A minibinder on the sheet face of a Bacillales dehydrogenase

The surface that the binder covers is mostly β-sheet. Greasy side chains line its strands, and the loops around them add polar groups. The target is a dehydrogenase from Bacillales, possibly a single domain of the full protein. The binder is a minibinder of 92 residues, whose first strand runs beside a target strand while its third helix lies across the sheet. No measured affinity supports any outcome below; structures and outcomes alike are computed.

Target sequence: MSQLYRITRAFQENGESEASGISLEECKAYFASKPDFTYTTVFTVKGQTTMSIEGEFFMWSFGEAQIPFRHFQGDIYVSGTNKAVIPIMMEVAGDLRADVAEA
Starting binder sequence: QNLFFRFNRPDGSVVELTARNRRAIRELFEAFIAGRISRREAVRRMYRILLAAALDVDEEDVDFELSENMEIAMSLVFDHYYIRIVEDEEEQ

A model of the two together, with the target as the first chain:
Amino acid sequence: MSQLYRITRAFQENGESEASGISLEECKAYFASKPDFTYTTVFTVKGQTTMSIEGEFFMWSFGEAQIPFRHFQGDIYVSGTNKAVIPIMMEVAGDLRADVAEA
Amino acid sequence: QNLFFRFNRPDGSVVELTARNRRAIRELFEAFIAGRISRREAVRRMYRILLAAALDVDEEDVDFELSENMEIAMSLVFDHYYIRIVEDEEEQ
């Protein structure tokens, strides 16, 4: 069953504070150390047609799949369409001292 | 930050959605919010509308399989497309 998740600090003490969210710069620094992630500002999917989406993406490579971890307004959004993403999502949340919630 | 997206035809040109397309997309969001269709079905219906527009055919003539990567991309667009439709209608 398809599900959208978010990695967030919103449920922690002072979670409402803008300073308590995951900043884009923190996100870039964290994922730079991760060999299976690639930063991009455009997510492109090709087929009979092509779709391009602008945003702040940390693309997780798993086999032939490219699964975006999208930074937006202090949270990181991750699709649960491919269940293989769940262990890495939980690892990232732990490393960033954040929680995983349904978005 | 709003998502910005493009949907390109096979020849590389950008698809421009018609008022009919935008109305159909609004109706599927309404059906989803009302609980009449699942999120996955709504995402698939939205892709059908976009693909029909890209191929310049009627929706009933579109046959497709949704790859995992395209389903992920469509889910991102689904989450933010409602905002873009509303903004486009307000500007016109």
């Amino acid at each position: 069953m398809s599900q959208l998740y978010r990695i967030t600090r919103a449920f922690q003490e002072n979670g409402e504070s803008e300073a308590s969210g995951i900043s884009l710069e923190e996100c870039k620094a964290y994922f730079a150390s991760k060999p299976d992630f690639t930063y991009t500002t455009v997510f492109t999917v090709k087929g009979q047609t092509t779709m391009s989406i602008e945003g702040e993406f940390f693309m997780w490579s798993f086999g032939e799949a490219q699964i975006p971890f999208r930074h937006f307004q202090g949270d990181i959004y991750v699709s649960g369409t491919n269940k293989a993403v769940i262990p890495i999502m939980m690892e990232v949340a732990g490393d960033l001292r954040a929680d995983v919630a349904e978005a | 930050q709003n998502l910005f997206f493009r949907f390109n035809r096979p020849d590389g040109s950008v698809v421009e959605l018609t008022a009919r397309n935008r109305r159909a997309i609004r109706e599927l969001f309404e059906a989803f919010i009302a609980g009449r269709i699942s999120r996955r079905e709504a995402v698939r219906r939205m892709y059908r509308i976009l693909l029909a527009a890209a191929l310049d055919v009627d929706e009933e003539d579109v046959d497709f399989e949704l790859s995992e990567n395209m389903e992920i991309a469509m889910s991102l667009v689904f989450d933010h497309y409602y905002i873009r439709i509303v903004e486009d209608e307000e500007e016109q």

In the starting model, the backbones of the binder's F4, R6 and N8 hydrogen-bond with those of the target's E54, S52 and T50. Between them, the binder's F5 rests on the target's I53, and F7 on T49 and M51. From the third helix, M70, I72, A73, L76 and V77 cover the target's F43, V45, M51, I53 and P68, while E68 hydrogen-bonds to N82 and H80 to R70. This design is the first baseline.

The first mutant carries F4→I, F5→I and N69→D. In the baseline, F4 pairs with the target's E54 and lies against it, F5 rests on I53, and N69 touches V45. Binding to the target is what is examined, and the predicted result is a loss relative to the baseline, which stays as it was. I4 keeps both contacts with E54, but I5 only grazes S52, and D69 only brushes V45 and Q66. Isoleucine lacks the aromatic ring of phenylalanine, which may matter at position 5, though the three substitutions are not separated.

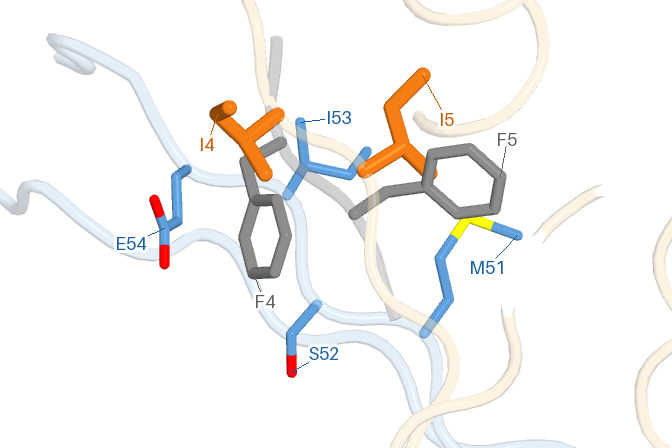
Close-up of F4→I and F5→I beside the target's M51, S52, I53 and E54, with the old side chains gray, the new ones orange and the target's residues blue. Dashes in these pictures mark polar contacts in a single prediction; some don't hold up in repeat predictions, and the text doesn't count them.

The next mutant has one substitution, L55→R, on the binder's second helix, where L55 lightly touches the target's Q48. With L55→R applied, binding is presumably maintained, and the baseline is not replaced. R55 hydrogen-bonds to Q48, as a charged side chain can with a polar one, but this exchange of a greasy contact for a polar one brings no predicted advantage.

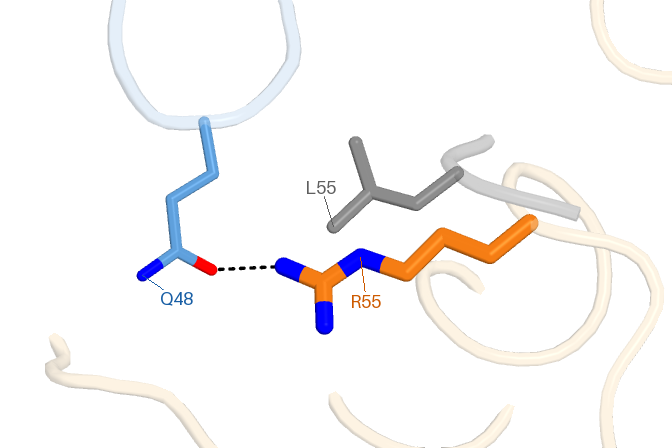
Close-up of L55→R beside the target's Q48.

Another mutant combines L50→N, L76→V and I83→Q. L50 grazes the target's M51, L76 lies against F43 and I53, and I83 has no lasting contact. The predicted grip of this variant on the target tightens, and it becomes the baseline. V76 now meets I53 and F57, N50 touches nothing consistently, and Q83 brushes Y77. Elsewhere, the binder's R39 reaches the target's L4, and I72 reaches T81. Valine is smaller than leucine yet still greasy, which may suit this patch, but the gain belongs to the three substitutions together.

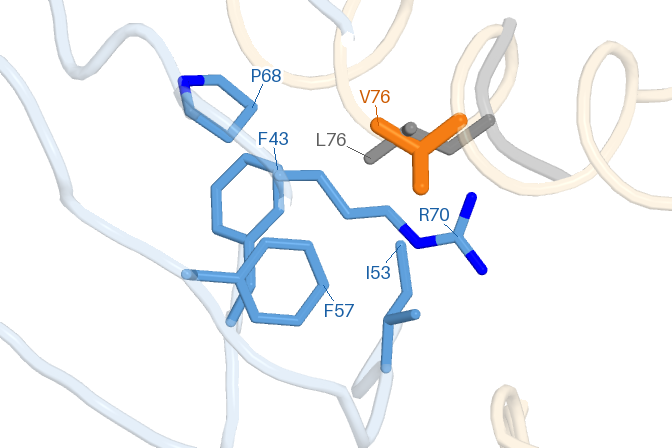
Close-up of L76→V beside the target's F43, I53, F57, P68 and R70.

On this baseline, N8→Y is tried alone. N8 contributes a backbone-to-backbone hydrogen bond with the target's T50. Entry note: the N8→Y variant is predicted to bind about as tightly as the baseline, and is not carried forward. Y8 keeps that bond, adds a backbone hydrogen bond to T49 and lies against T50. The binder's L51 also meets T49, and the backbones of D63 and E65 bond to Q48, but R39 leaves L4 and R40 leaves S2. The larger aromatic side chain gains contact locally, perhaps offset by these losses.

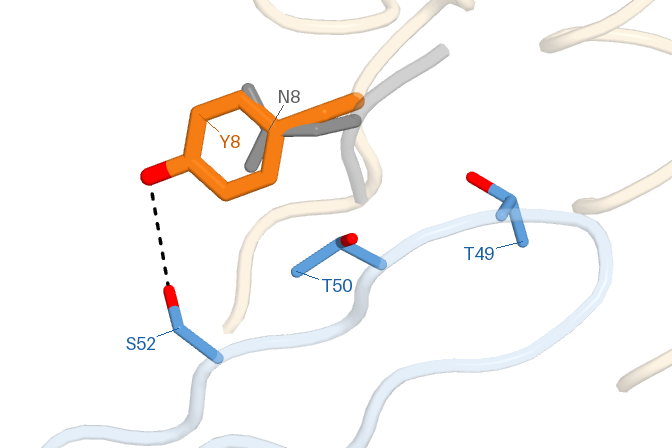
Close-up of N8→Y beside the target's T49, T50 and S52.

N69→D returns, now with E87→D. In this baseline, the side chain of N69 hydrogen-bonds to the backbone of the target's Q66, and E87 brushes Q73. Binding is again what is examined, and the predicted result is parity with the baseline, which stands. D69 merely grazes V45, and D87 touches nothing steadily. The binder's F4 gains I53, while L3 loses I53 and R70. The contacts do not explain why these losses carry no predicted cost.

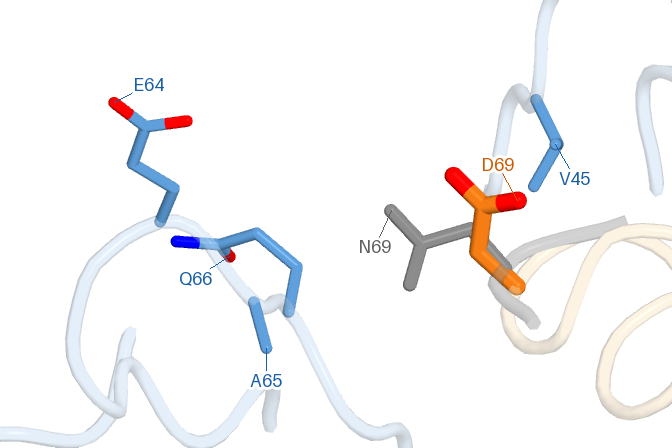
Close-up of N69→D beside the target's V45, E64, A65 and Q66.

The following mutant joins F5→L and M74→V to N8→Y. F5 lightly touches the target's S52 and I53, M74 rests on M51, and N8 pairs with T50. With all three applied, binding is presumably reduced, and the baseline is kept. L5 shifts to M51, V74 stays on M51, and Y8 makes its earlier contacts and also reaches S52. Because N8→Y alone is predicted to be neutral on this same baseline, the loss more likely involves F5→L, M74→V or the combination. Leucine's lack of an aromatic ring is one possible reason.

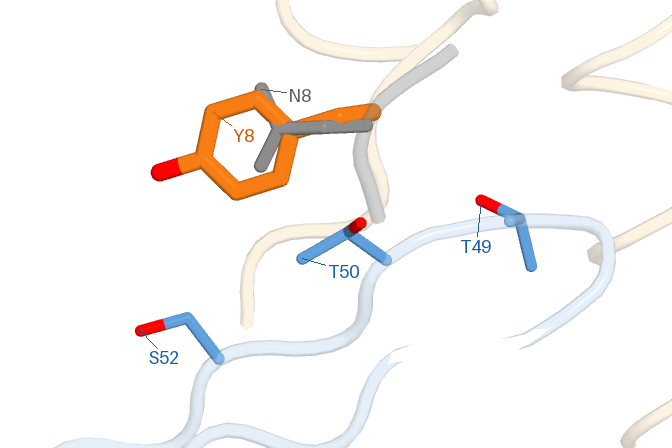
Close-up of N8→Y beside the target's T49, T50 and S52.

N8→Y appears again, this time with D63→E and I72→E. D63 grazes the target's Q48, and I72 sits against F43, P68, S79 and T81. The predicted grip of the variant on the target loosens, so the baseline is unchanged. E72 abandons all four residues and instead hydrogen-bonds to N82 and leans on it. E63 has no lasting contact, and the binder's L3 leaves I53 and R70. A charged side chain is a poor substitute for a greasy one beside F43 and P68, a likely though unisolated cause.

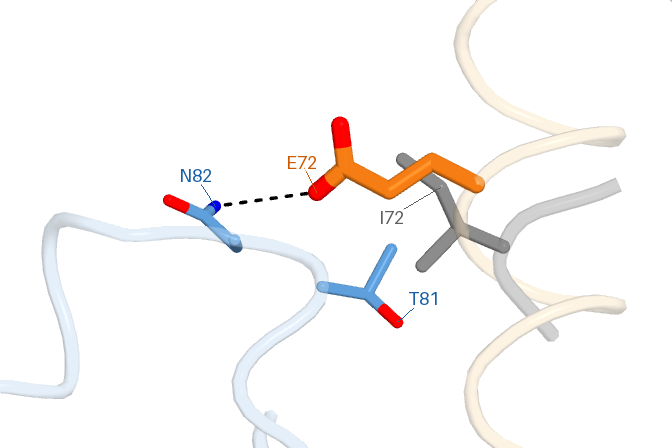
Close-up of I72→E beside the target's T81 and N82, with the old binder laid onto the new pose.

The next mutant pairs R6→Y with N8→Y. Both old residues serve the target through their backbones, R6 with S52 and N8 with T50. Entry note: this double variant is predicted to bind more tightly than the baseline, and it becomes the new one. Y6 keeps its backbone pairing and adds a hydrogen bond to E54, against which it also rests. Y8 gains a backbone bond to T49, contact with T50 and a hydrogen bond to S52. Tyrosine offers both a ring and a polar hydroxyl, which may suit this strand. Since N8→Y alone is neutral, the gain appears only once R6→Y joins it.

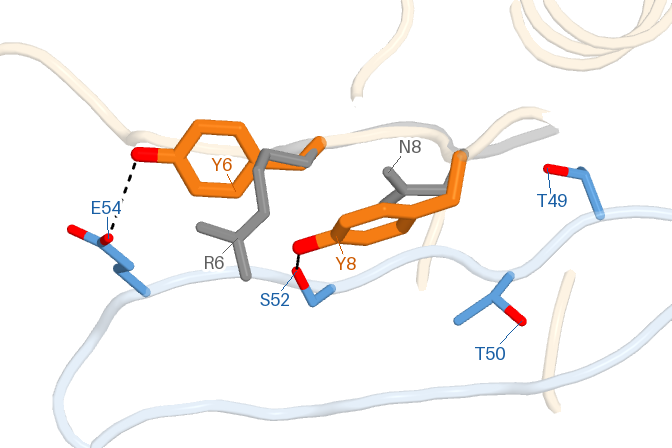
Close-up of R6→Y and N8→Y beside the target's T49, T50, S52 and E54.

On the new baseline, L3→Y, M70→V and V77→F are combined. L3 rests on the target's I53, M70 on V45 and M51, and V77 on M51 and I53. Binding is examined once more, and the predicted result is a large loss relative to the baseline, which remains in place. Neither Y3 nor F77 holds a steady contact, and V70 keeps only M51. The binder's H80 also leaves F72. Phenylalanine may be too bulky at position 77, but the mutant cannot separate the three effects.

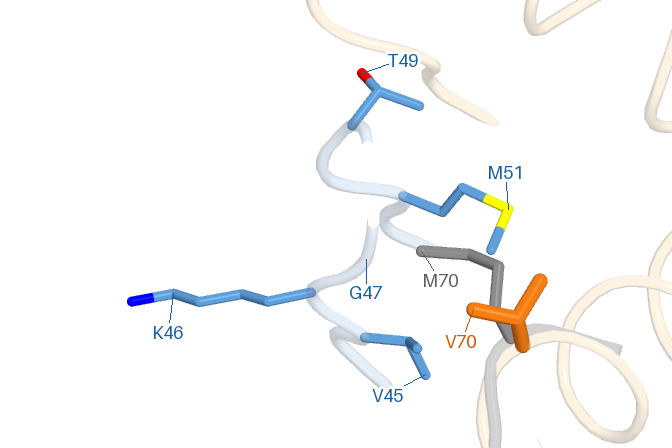
Close-up of M70→V beside the target's V45, K46, G47, T49 and M51.

V77→M tests that helix position alone, where V77 touches the target's M51 and I53. With V77→M applied, binding is presumably reduced, and the baseline holds. M77 keeps M51 but loses I53. The binder's L3 also leaves I53, Y6 loses its hydrogen bond to E54, and H80 leaves F72, while N69 gains V45 and A73 gains M51. The longer methionine seems to fit less well than compact valine.

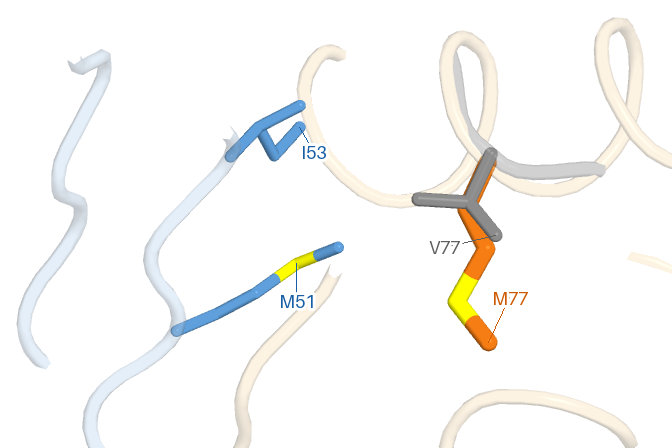
Close-up of V77→M beside the target's M51 and I53.

A further mutant carries F7→M, L51→N and I72→L. F7 lies against the target's T49 and M51, L51 against Q48 and T49, and I72 against P68, S79 and T81. The predicted grip on the target loosens greatly, leaving the baseline as before. M7 keeps only M51, L72 keeps only S79, and N51 hydrogen-bonds to T49. Y8 also loses its hydrogen bonds to T49 and S52. Methionine has no ring to replace that of F7, which may contribute, but no single substitution can be blamed.

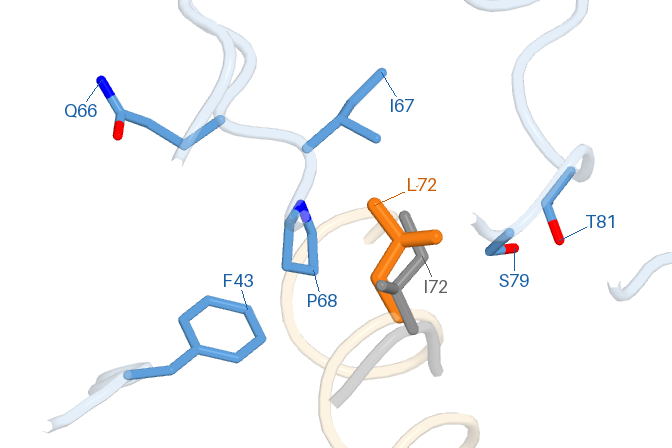
Close-up of I72→L beside the target's F43, Q66, I67, P68, S79 and T81.

F7 changes again in F7→N with R40→E. F7 still covers the target's T49 and M51, and R40 has no lasting contact. Entry note: this variant is predicted to bind about as tightly as the baseline, and is not adopted. N7 hydrogen-bonds to T49, E40 brushes M1 and S2, and the binder's F5 reaches M51. Y6 loses its bond to E54, and Y8 its backbone bond to T49. Asparagine's polar group may partly make up for the missing ring.

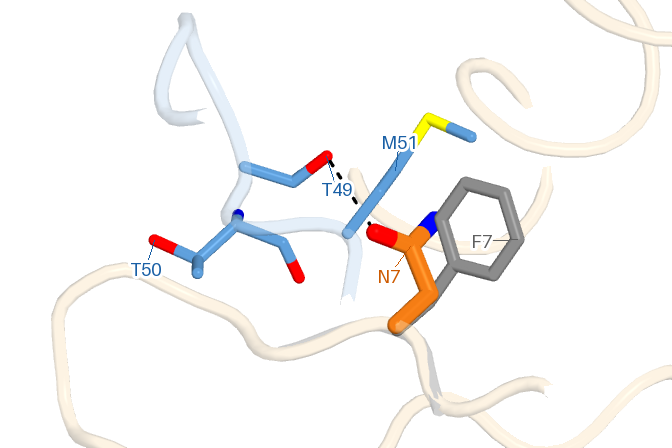
Close-up of F7→N beside the target's T49, T50 and M51.

Y8→T, M70→A and I72→V come next. Y8 bonds to the target's T49, T50 and S52, M70 rests on V45 and M51, and I72 on P68, S79 and T81. For this triple variant, the predicted result is a loss relative to the baseline, which is retained. T8 keeps only the backbone pairing with T50, A70 merely grazes V45 and M51, and V72 touches F43, P68 and T81. All three new side chains are smaller and probably cover less of the target, though their shares in the loss are unknown.

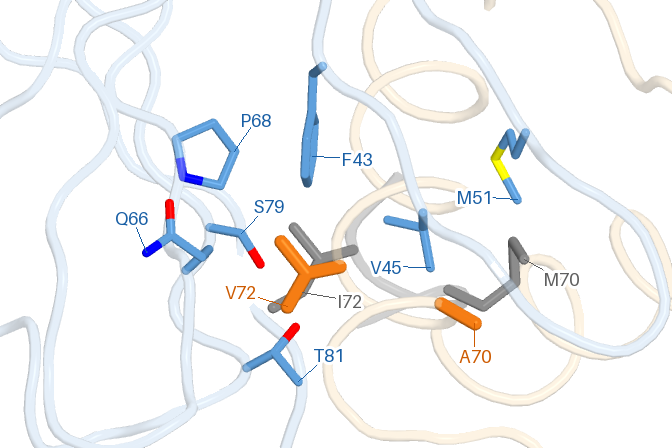
Close-up of I72→V and M70→A beside the target's F43, V45, M51, Q66, P68, S79 and T81.

F7→S isolates position 7, where F7 rests on the target's T49 and M51. With F7→S applied, binding is presumably much reduced, and the baseline survives. S7 only grazes T50 and M51. The binder's F5 gains M51, but L3 leaves I53, F4 no longer lies against E54, and Y6 loses its hydrogen bond there. Serine is probably too small to fill the place of the ring and, unlike N7, makes no hydrogen bond to T49.

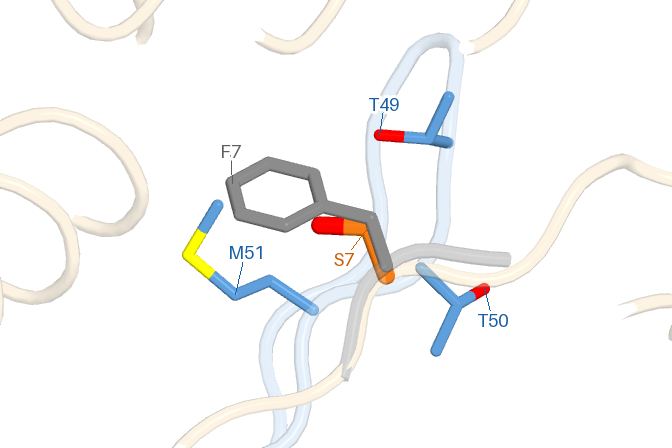
Close-up of F7→S beside the target's T49, T50 and M51.

F4→V is also tried alone. F4 pairs with the backbone of the target's E54 and lies against that residue. The predicted grip of the F4→V variant tightens, and it becomes the baseline. V4 preserves both contacts, and the binder's R39 gains S2, while Y6 loses its hydrogen bond to E54. The smaller side chain is evidently sufficient in the model, but these contacts do not really explain the gain.

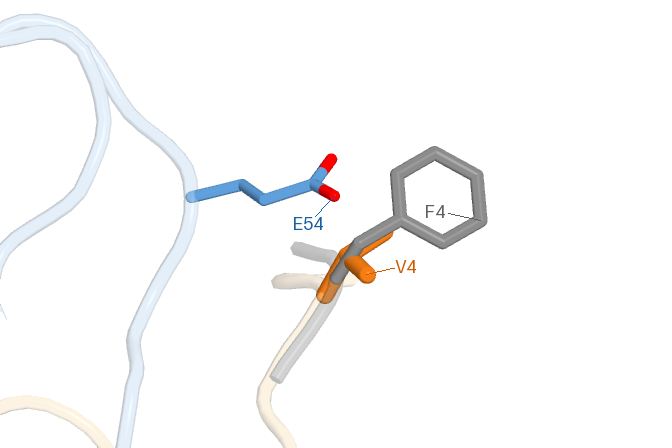
Close-up of F4→V beside the target's E54.

F5→L now meets R84→M. F5 rests on the target's I53, and R84 has no steady contact. Entry note: this variant is predicted to bind far less tightly than the baseline, which is left unaltered. L5 moves to M51, M84 reaches F72, and H80 hydrogen-bonds to R70. Y8 loses its bond to S52, R39 leaves S2, and Y47 leaves T49. The new greasy contact at F72 does not compensate, and the missing ring at position 5 is a plausible cause.

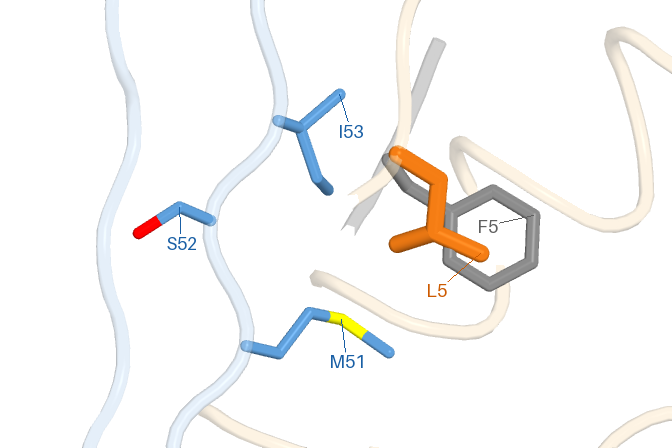
Close-up of F5→L beside the target's M51, S52 and I53.

V77→M is then joined to R84→M. V77 touches the target's M51 and I53, and R84 remains without lasting contact. The predicted result for binding is a loss relative to the baseline, which is kept. M77 again holds M51 and gives up I53, and M84 finds no steady partner. Y8 loses its bond to S52, and H80 leaves F72. The direction matches V77→M alone, so methionine's poorer fit remains a reasonable inference.

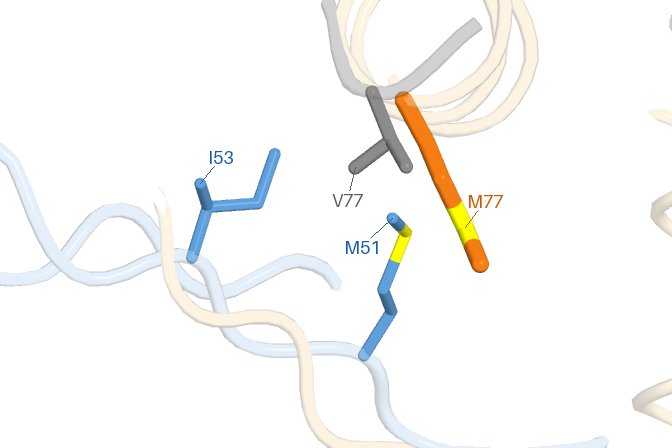
Close-up of V77→M beside the target's M51 and I53.

The last mutant combines F5→L, I72→E and R84→M. F5 rests on the target's I53, I72 on P68 and T81, and R84 on nothing steady. With these applied, binding is presumably greatly reduced, and the baseline stays. L5 moves to M51, E72 hydrogen-bonds to S79, and M84 touches F72. V4 no longer lies against E54, and Y8 loses its bond to S52. A charge replacing a greasy side chain at position 72 probably hurts, alongside the loss of the ring at position 5.

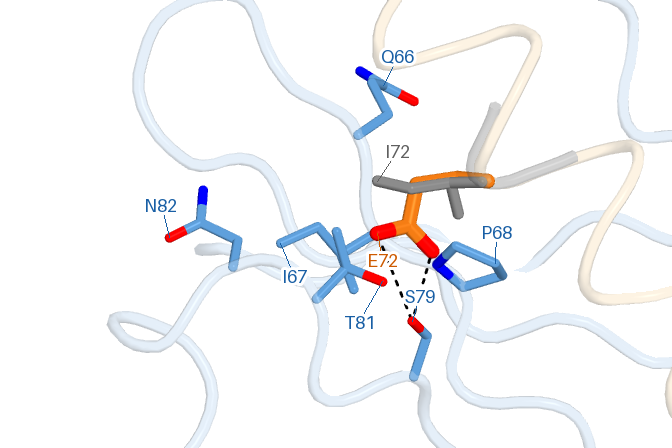
Close-up of I72→E beside the target's Q66, I67, P68, S79, T81 and N82.

The best design is therefore the F4→V mutant, which also carries R6→Y, N8→Y, L50→N, L76→V and I83→Q. It is predicted to bind far better than the starting binder, through a confidently modelled interface.

Final binder sequence: QNLVFYFYRPDGSVVELTARNRRAIRELFEAFIAGRISRREAVRRMYRINLAAALDVDEEDVDFELSENMEIAMSVVFDHYYQRIVEDEEEQ

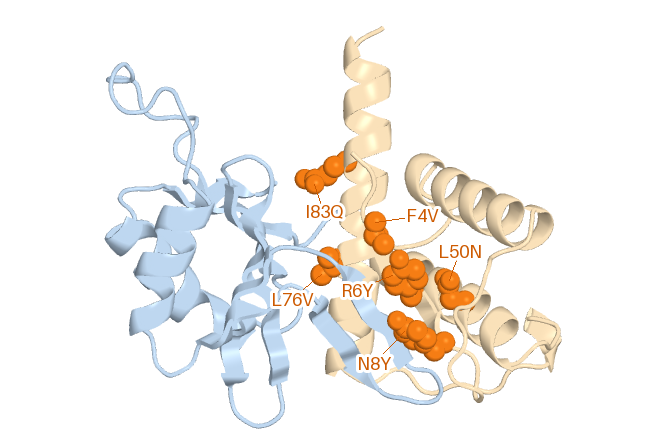
The whole final complex, with the target pale blue, the binder pale orange and the side chains that differ from the start as orange spheres.

For this target, the predictions favor a binder strand that pairs with T50, S52 and E54 through its backbone. Valine serves well at position 4. Tyrosines at 6 and 8 are favored as a pair, since tyrosine at 8 alone adds nothing clear. Phenylalanine is the safer choice at 5, where every mutant with isoleucine or leucine loses, though always in company. At 7, phenylalanine covers T49 and M51; serine is strongly disfavored, while asparagine is tolerated alongside R40→E.

On the third helix, the sheet asks for greasy side chains of fitting size. Valine at 77 is preferred to methionine. Isoleucine at 72 and methionine at 70 look worth keeping, because every mutant that changes them loses, but neither is tested alone. Valine at 76 belongs to a successful combination and is likewise not isolated. The predictions advise against a charge at 72, a very small side chain at 7 and trust in any single new contact: the added hydrogen bond of R55 and the reach of M84 to F72 bring no predicted gain.